The target is RsfS, a ribosomal silencing factor, from a bacterium of the SAR202 cluster. The site spans helices, strands and loops, and mixes aromatic and aliphatic side chains with polar and charged ones.

Target sequence: MLTPVEKGHKLVDIASDLQAEDIVLLDIRDLSAFADYFVILTTTTSRQARALREDMVKKFKDVGVPLSHGEGASDSGWQLLDFGDVVVHLFGEADREFYSLEELWSRAHEVVRVQ

The binder is a nanobody, which starts as: EVKLVESGGGLVQPGGSLRLSCAASGSSVSDIIMGWYRQTPGKQRDLVADIIPFGVTLYGDSVKGRFTISRDNTKNTVYLQMNSLKPEDTAVYYCYGYRGKNQRYWGQGTQVTVSS

This is the structural model for those sequences.
């Protein structure tokens, strides 16, 4: 059984293996009653984003952590995957820069960053 | 242009509750990051709560568990439910909208006073 932080690290690894960029794992336990961790990452094509979403959902289902829900249209530059303890934010390059969530939530503790 | 109007501030006793409202125009509250900051005299504005387009919420350390941010898309309004109020919650509460680094929008603020 994966702990919340282990789920976060697993998602970072999946994202890194599929060549997502600027992957950040944030500890938000002191800021949210909703989730323990955010994973924020950048994809450069919609094909990559779709592949990554499908791989994360499949691999987590295989270990007993089904997706609670997903948000964001397929042509959107910002999609969300809610795995309960951990929430993944998939950004296109433009929306990653525009929203700058890490700057907005700079009080969160950065656990790991993968360029 | 996004325009934000707060309401619901006032005087309340310690342990009491108050609900703030922020009516938005110029953008849907579900399309931008919405939230609340508060400011006491002589201090910088402190984060109270954020809600992102997808409904994920974040809170400042001192209000987590006591305050709840929510959103009503049909009224284009964001709410802050404040429970178990303490004298240290006394501040001017500002609604804000956020669309990125250079696009923050602020309301005029509403005073909340927690005093016996």
């Amino acid at each position: 059984m994966l702990t919340p932080v282990e789920k976060g690290h697993k998602l970072v690894d999946i994202a890194s293996d599929l060549q997502a960029e600027d992957i950040v794992l944030l500890d938000i336990r002191d800021l949210s009653a909703f989730a323990d961790y955010f994973v924020i990452l950048t994809t450069t094509t919609s094909r990559q984003a779709r592949a990554l979403r499908e791989d994360m959902v499949k691999k987590f289902k295989d270990v007993g952590v089904p997706l609670s829900h997903g948000e964001g249209a397929s042509d959107s530059g910002w999609q969300l995957l809610d795995f309960g303890d951990v929430v993944v934010h998939l950004f296109g390059e433009a929306d990653r820069e525009f929203y700058s969530l890490e700057e907005l939530w700079s009080r969160a503790h950065e656990v790991v960053r993968v360029q | 242009e996004v325009k934000l109007v707060e309401s619901g501030g006032g005087l309340v006793q310690p342990g009491g509750s108050l609900r703030l409202s922020c009516a938005a125009s110029g953008s849907s509250v579900s399309d931008i990051i919405m939230g609340w900051y508060r400011q006491t005299p002589g201090k910088q504005r402190d984060l109270v709560a954020d809600i992102i387009p997808f409904g994920v919420t974040l809170y400042g350390d001192s209000v987590k568990g006591r305050f709840t941010i929510s959103r009503d898309n049909t009224k284009n309004t964001v709410y802050l439910q404040m429970n178990s109020l303490k004298p240290e919650d006394t501040a001017v509460y500002y609604c804000y909208g956020y669309r990125g680094k250079n696009q923050r929008y602020w309301g005029q603020g509403t005073q909340v006073t927690v005093s016996s």

Numbering is sequential along each chain, not an antibody scheme. All structures and binding effects here are computed, and none has been tested experimentally. Each trial edits the parent, the best design so far.

## Trial 1: CDR2 and CDR3

What happens with F to G at position 54, R to L at 99 and K to A at 101? The combination is predicted to be harmful. In the parent, binder F54 rests on target E71, G72, W78 and L80, while binder R99 and K101 meet target F98 and E103. The variant cannot be placed reliably, so blame stays unassigned.

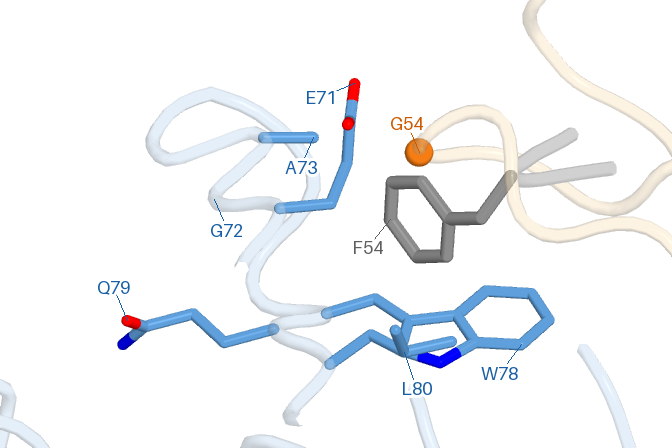
F to G at position 54 (old side chain gray, new orange), with target E71, G72, W78 and L80 in blue. Each close-up shows one of several predicted models, with close polar atoms joined by dashes; a bond that most other predictions lack is treated as absent in the text.

## Trial 2: Aromatics in CDR2

How do F to Y at position 54 and V to F at 56 fare? Together they are predicted to be harmful. Binder V56 lies against target F34 and F38, where another ring might be crowded, but no dependable pose emerges and neither edit is isolated.

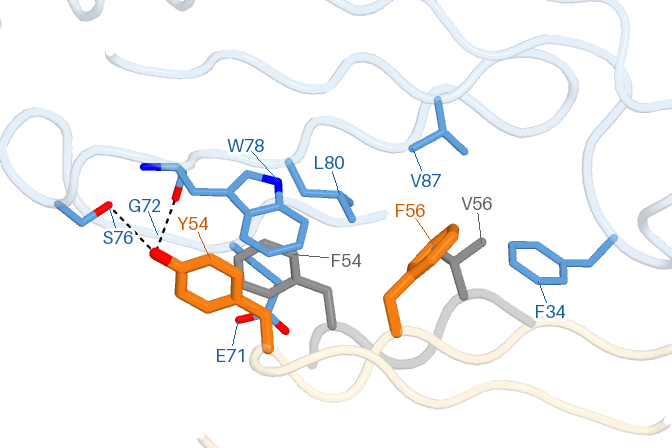
F to Y at position 54 and V to F at 56, near target F34, W78 and L80.

## Trial 3: Phenylalanine at 100

And G to F at position 100? This edit is predicted to be harmful. The binder's glycine only grazes target F98 and Y99. The variant's pose is uncertain; perhaps the loop needs glycine's flexibility or small size.

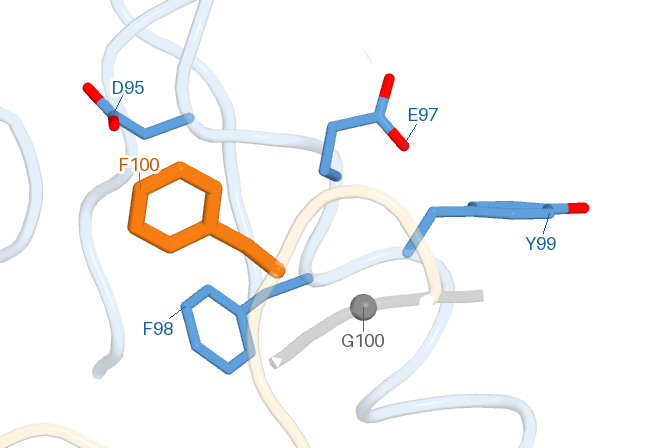
G to F at position 100, near target F98 and Y99.

## Trial 4: Glycine at 54

What does F to G at position 54 do alone? It is predicted to be harmful. No clear pose forms, which suggests that the ring's contact with target W78, L80 and their neighbors helps seat CDR2.

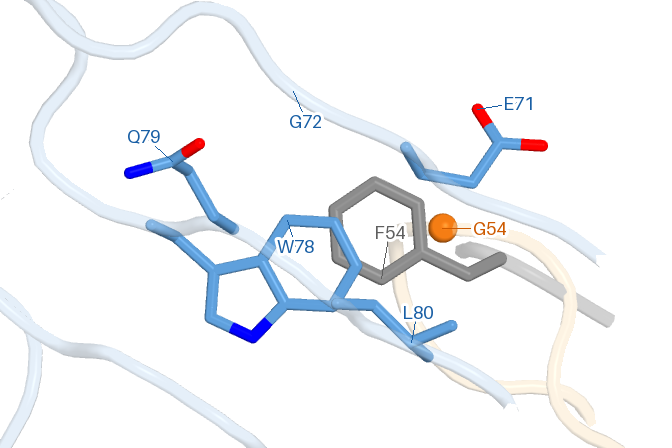
F to G at position 54, beside target E71, W78 and L80.

## Trial 5: An isomer at 52

Does I to L at position 52 matter? Yes, the swap is predicted to be harmful. Binder I52 nestles against target W78 and W105. Leucine is equally large but branches farther from the backbone, so shape may explain why the variant finds no convincing placement.

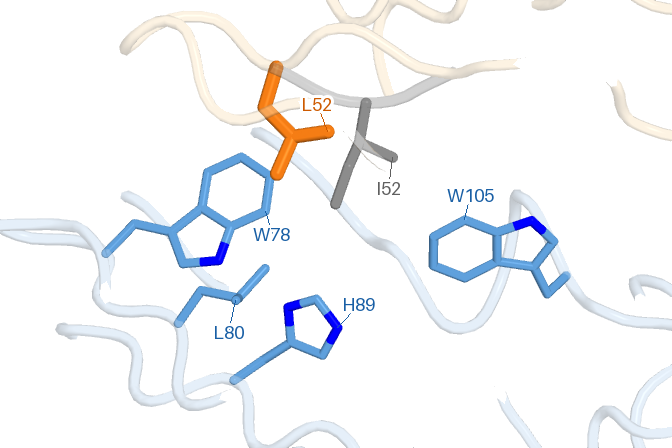
I to L at position 52, near target W78 and W105.

## Trial 6: Alanine at 58

What follows from L to A at position 58? The prediction is that it is harmful. Binder L58 reaches target I28, L31, S32, F38 and W105. A methyl group probably cannot cover this largely hydrophobic patch, though no trustworthy pose confirms that.

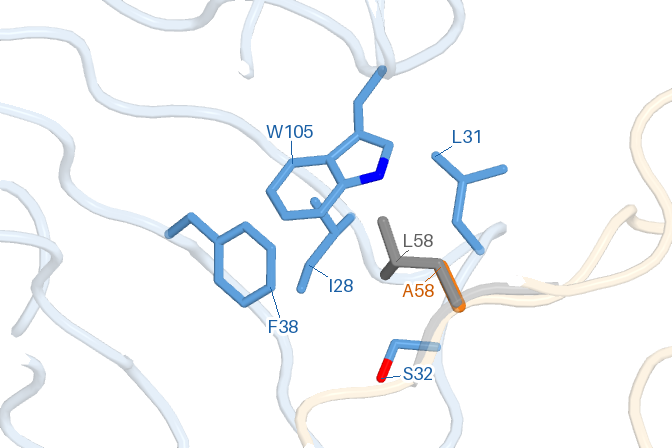
L to A at position 58, overlaid on the parent's pose, with target I28, L31, F38 and W105.

## Trial 7: All three loops

What about S to T at position 28, F to Y at 54 and Y to R at 98? This set is predicted to be helpful, and the variant becomes the parent.

Binder Y54 keeps a ring against target W78 and L80 and adds a hydrogen bond to the W78 backbone. Binder R98 gives up contact with target L104 but hydrogen-bonds to the backbone of target S100 as well as Y99. Binder position 28 makes no lasting contact before or after. Elsewhere, binder K101 and R104 gain salt bridges to target E97 and E103, respectively. The added polar contacts plausibly help, but no single edit can take credit.

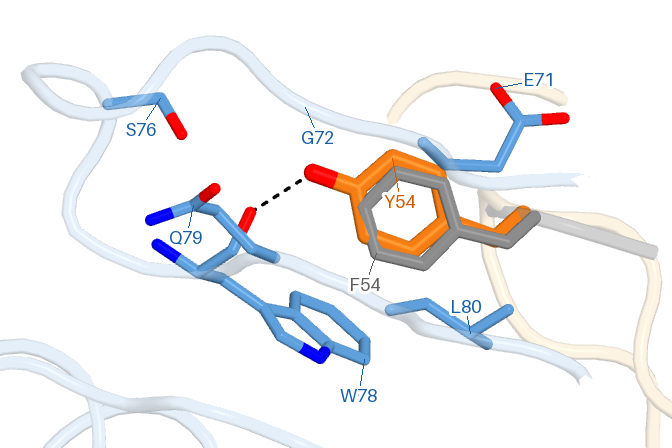
F to Y at position 54, beside target E71, W78 and L80.

## Trial 8: Aromatics at 59 and 99

Where do Y to F at position 59 and R to Y at 99 lead? The pair is predicted to be helpful and is carried forward. Binder F59 keeps the backbone hydrogen bond with target L31, and its backbone gains one to target R107. Binder Y99 meets target F98 as arginine did, now ring against ring, possibly a better match. Binder K64 gains contact with target D30, while binder D50 loses its hydrogen bond to target W105.

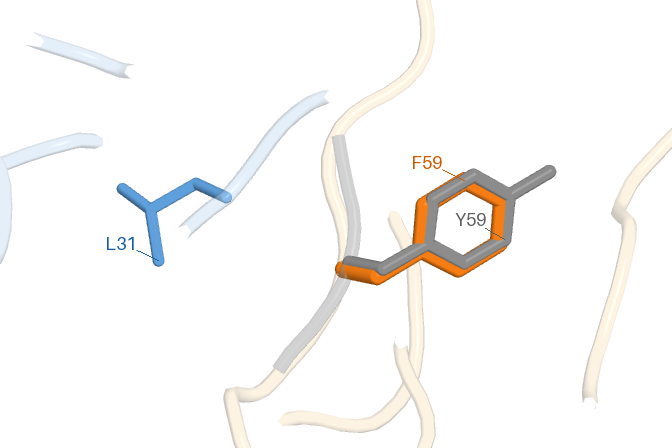
Y to F at position 59, beside target L31.

## Trial 9: Positions 53, 54 and 96

What comes of P to L at position 53, Y to K at 54 and Y to N at 96? They are predicted to be very harmful. Binder P53 and Y54 both lean on target W78, whereas binder Y96 hardly reaches target L104. Disturbed packing around W78 is a plausible cause, but the variant's placement is unresolved.

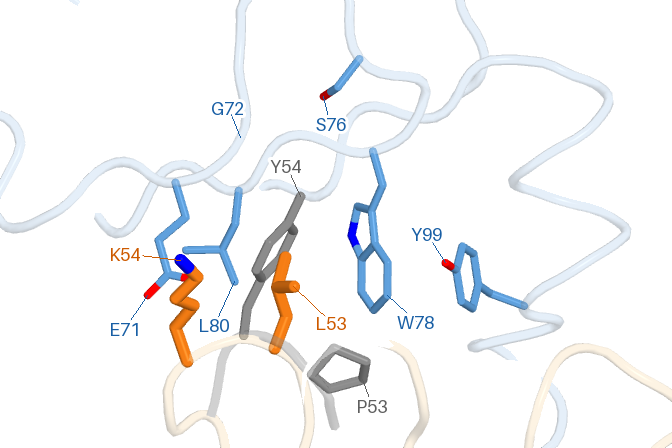
P to L at position 53 and Y to K at 54, near target E71, W78 and L80.

## Trial 10: Along CDR2

How about D to L at position 50, V to L at 56 and L to N at 58? These edits are predicted to be harmful. Binder L50 still touches target L104, and binder L56 adds target F34 and L80 to its F38 contact. Binder N58 keeps target W105 and hydrogen-bonds to the L104 backbone, but abandons L31, S32 and F38. Binder F59 also loses its bond to target L31. The losses seem to outweigh the gains.

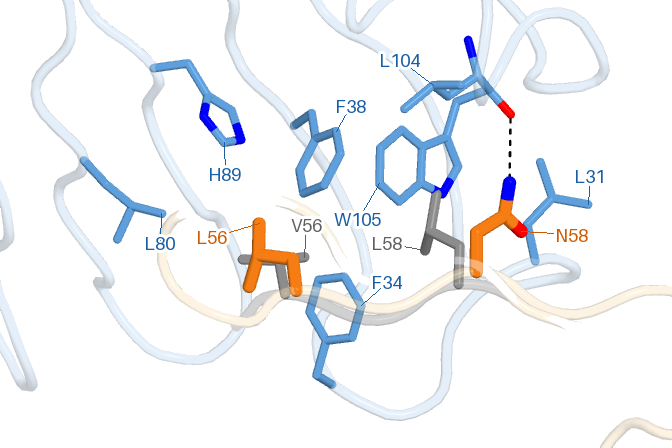
V to L at position 56 and L to N at 58, among target L31, F38, L104 and W105.

## Trial 11: A stretch of CDR3

What if we take R to Q at position 98, Y to I at 99 and G to T at 100? The trio is predicted to be severely harmful. The parent bonds to the backbone of target Y99 through R98 and lays its own Y99 on target F98. Without a credible new pose, losing these contacts and losing glycine both remain possible causes.

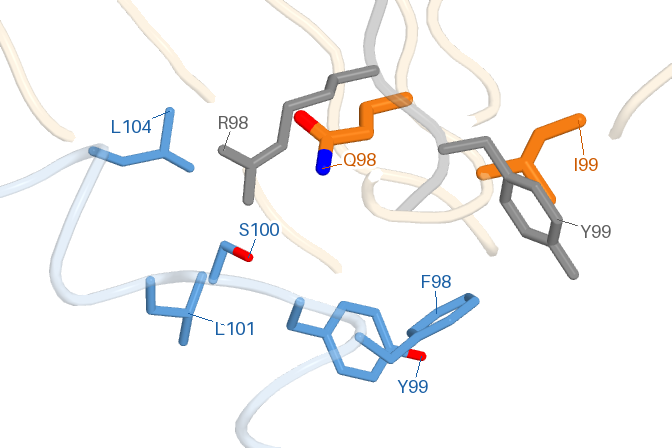
R to Q at position 98 and Y to I at 99, near target F98, Y99 and S100.

## Trial 12: Proline and two reversions

What is the effect of Y to P at position 54, F to Y at 59 and Y to R at 99? It is predicted to be very harmful. Two edits undo trial 8, while proline removes the aromatic ring facing target W78 and constrains the backbone. All may contribute, as the pose remains unclear.

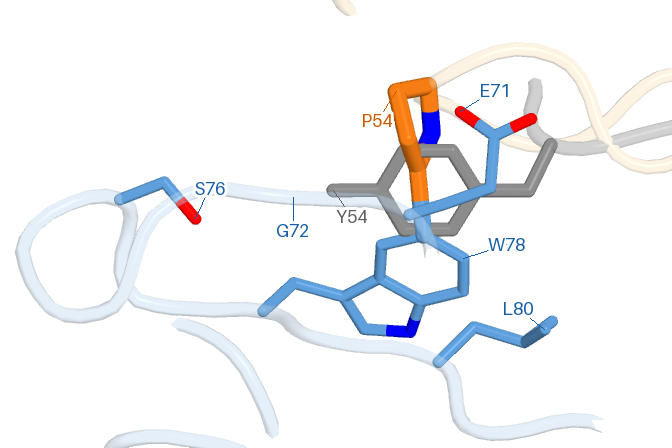
Y to P at position 54, near target E71, W78 and L80.

## Trial 13: Positions 50 and 52

How do D to E at position 50 and I to N at 52 turn out? They are predicted to be strongly harmful. Binder D50 touches target L104, and binder I52 touches target W78, L101 and W105. Polar asparagine probably suits those hydrophobic neighbors poorly, although the variant has no reliable pose and glutamate may share the blame.

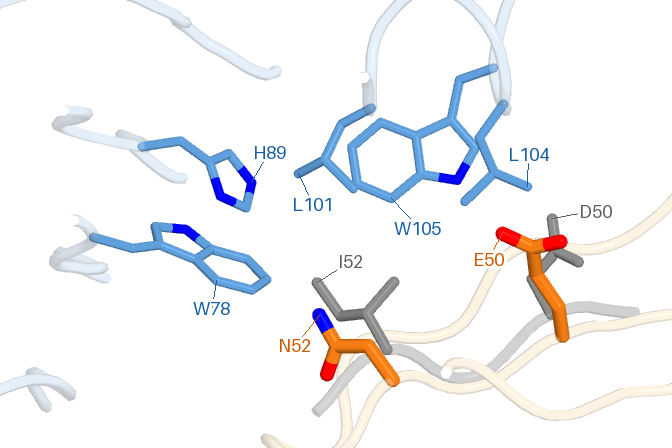
D to E at position 50 and I to N at 52, overlaid on the parent's pose, with target W78, L104 and W105.

## Trial 14: Histidine at 100

What does G to H at position 100 bring? This lone edit is predicted to be very harmful. Histidine settles against target F98, which glycine only brushed, and binder T57 and K101 gain contacts with target S32 and S100. Binder F59 loses its bond to target R107. These contacts do not explain so large a setback.

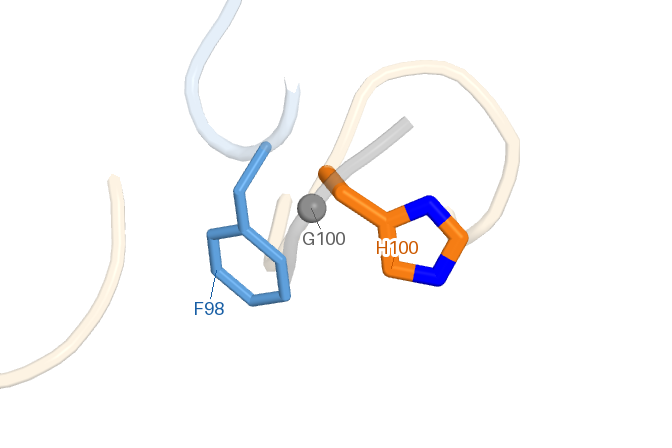
G to H at position 100, beside target F98.

## Trial 15: Valine at 52

And I to V at position 52? Predicted to be helpful, this edit joins the parent. Valine keeps target W78 and W105 but no longer reaches L101. Binder V56 now meets target W105, while binder F59 loses its bond to target R107. Unlike leucine, valine shares isoleucine's branching near the backbone, and its smaller size may let CDR2 fit more closely.

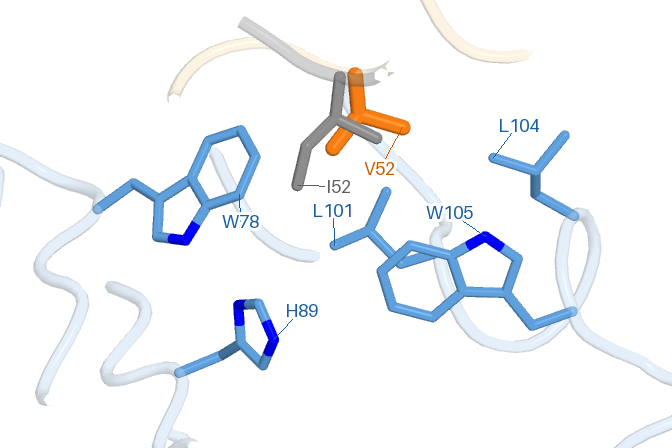
I to V at position 52, near target W78, L101 and W105.

## Trial 16: Positions 50, 54 and 99

What results from D to Y at position 50, Y to R at 54 and Y to L at 99? The set is predicted to be very harmful. It adds bulk beside target L104 and removes the rings facing target W78 and F98. No firm pose shows which matters most.

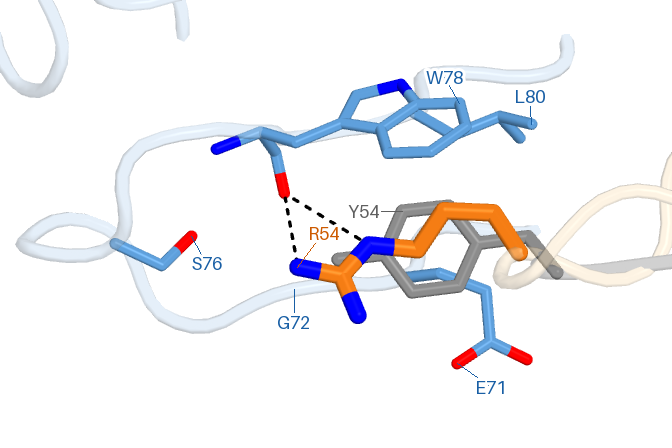
Y to R at position 54, near target E71, W78 and L80.

## What RsfS wants from a binder

The best design comes from trial 15 and carries T28, V52, Y54, F59, R98 and Y99. It is predicted to be far better than the start, with moderate confidence in its modeled interface.

Final sequence: EVKLVESGGGLVQPGGSLRLSCAASGSTVSDIIMGWYRQTPGKQRDLVADIVPYGVTLFGDSVKGRFTISRDNTKNTVYLQMNSLKPEDTAVYYCYGRYGKNQRYWGQGTQVTVSS

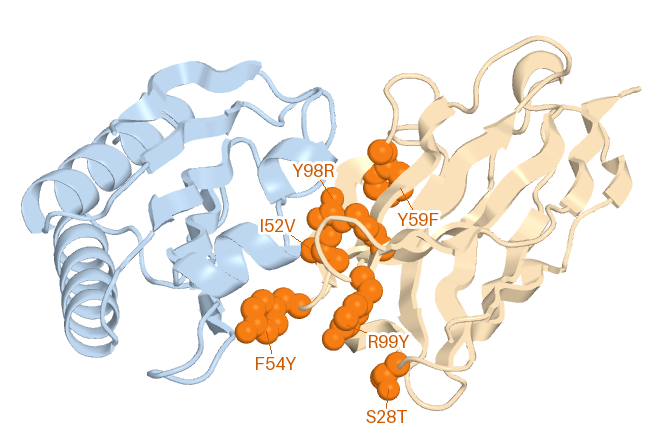
The final complex, target pale blue and binder pale orange, with side chains that differ from the start as orange spheres.

The predictions favor a largely hydrophobic CDR2: a compact, beta-branched residue at 52 against target W78 and W105, an aromatic ring at 54 against target W78 and L80, and leucine at 58 across target L31, F38 and W105. The binder's backbone at 59 and its framework K64 add hydrogen bonds to the target loop around L31.

In CDR3 they favor arginine at 98 bonding to target backbone, tyrosine at 99 against target F98, and lysine at 101 pairing with target E97 and E103, though none was tested alone. They argue against bulky replacements for glycine at 100, leucine at 52, alanine at 58 and any loss of the ring at 54. Less certainly, they also disfavor polar side chains at 52 and 58.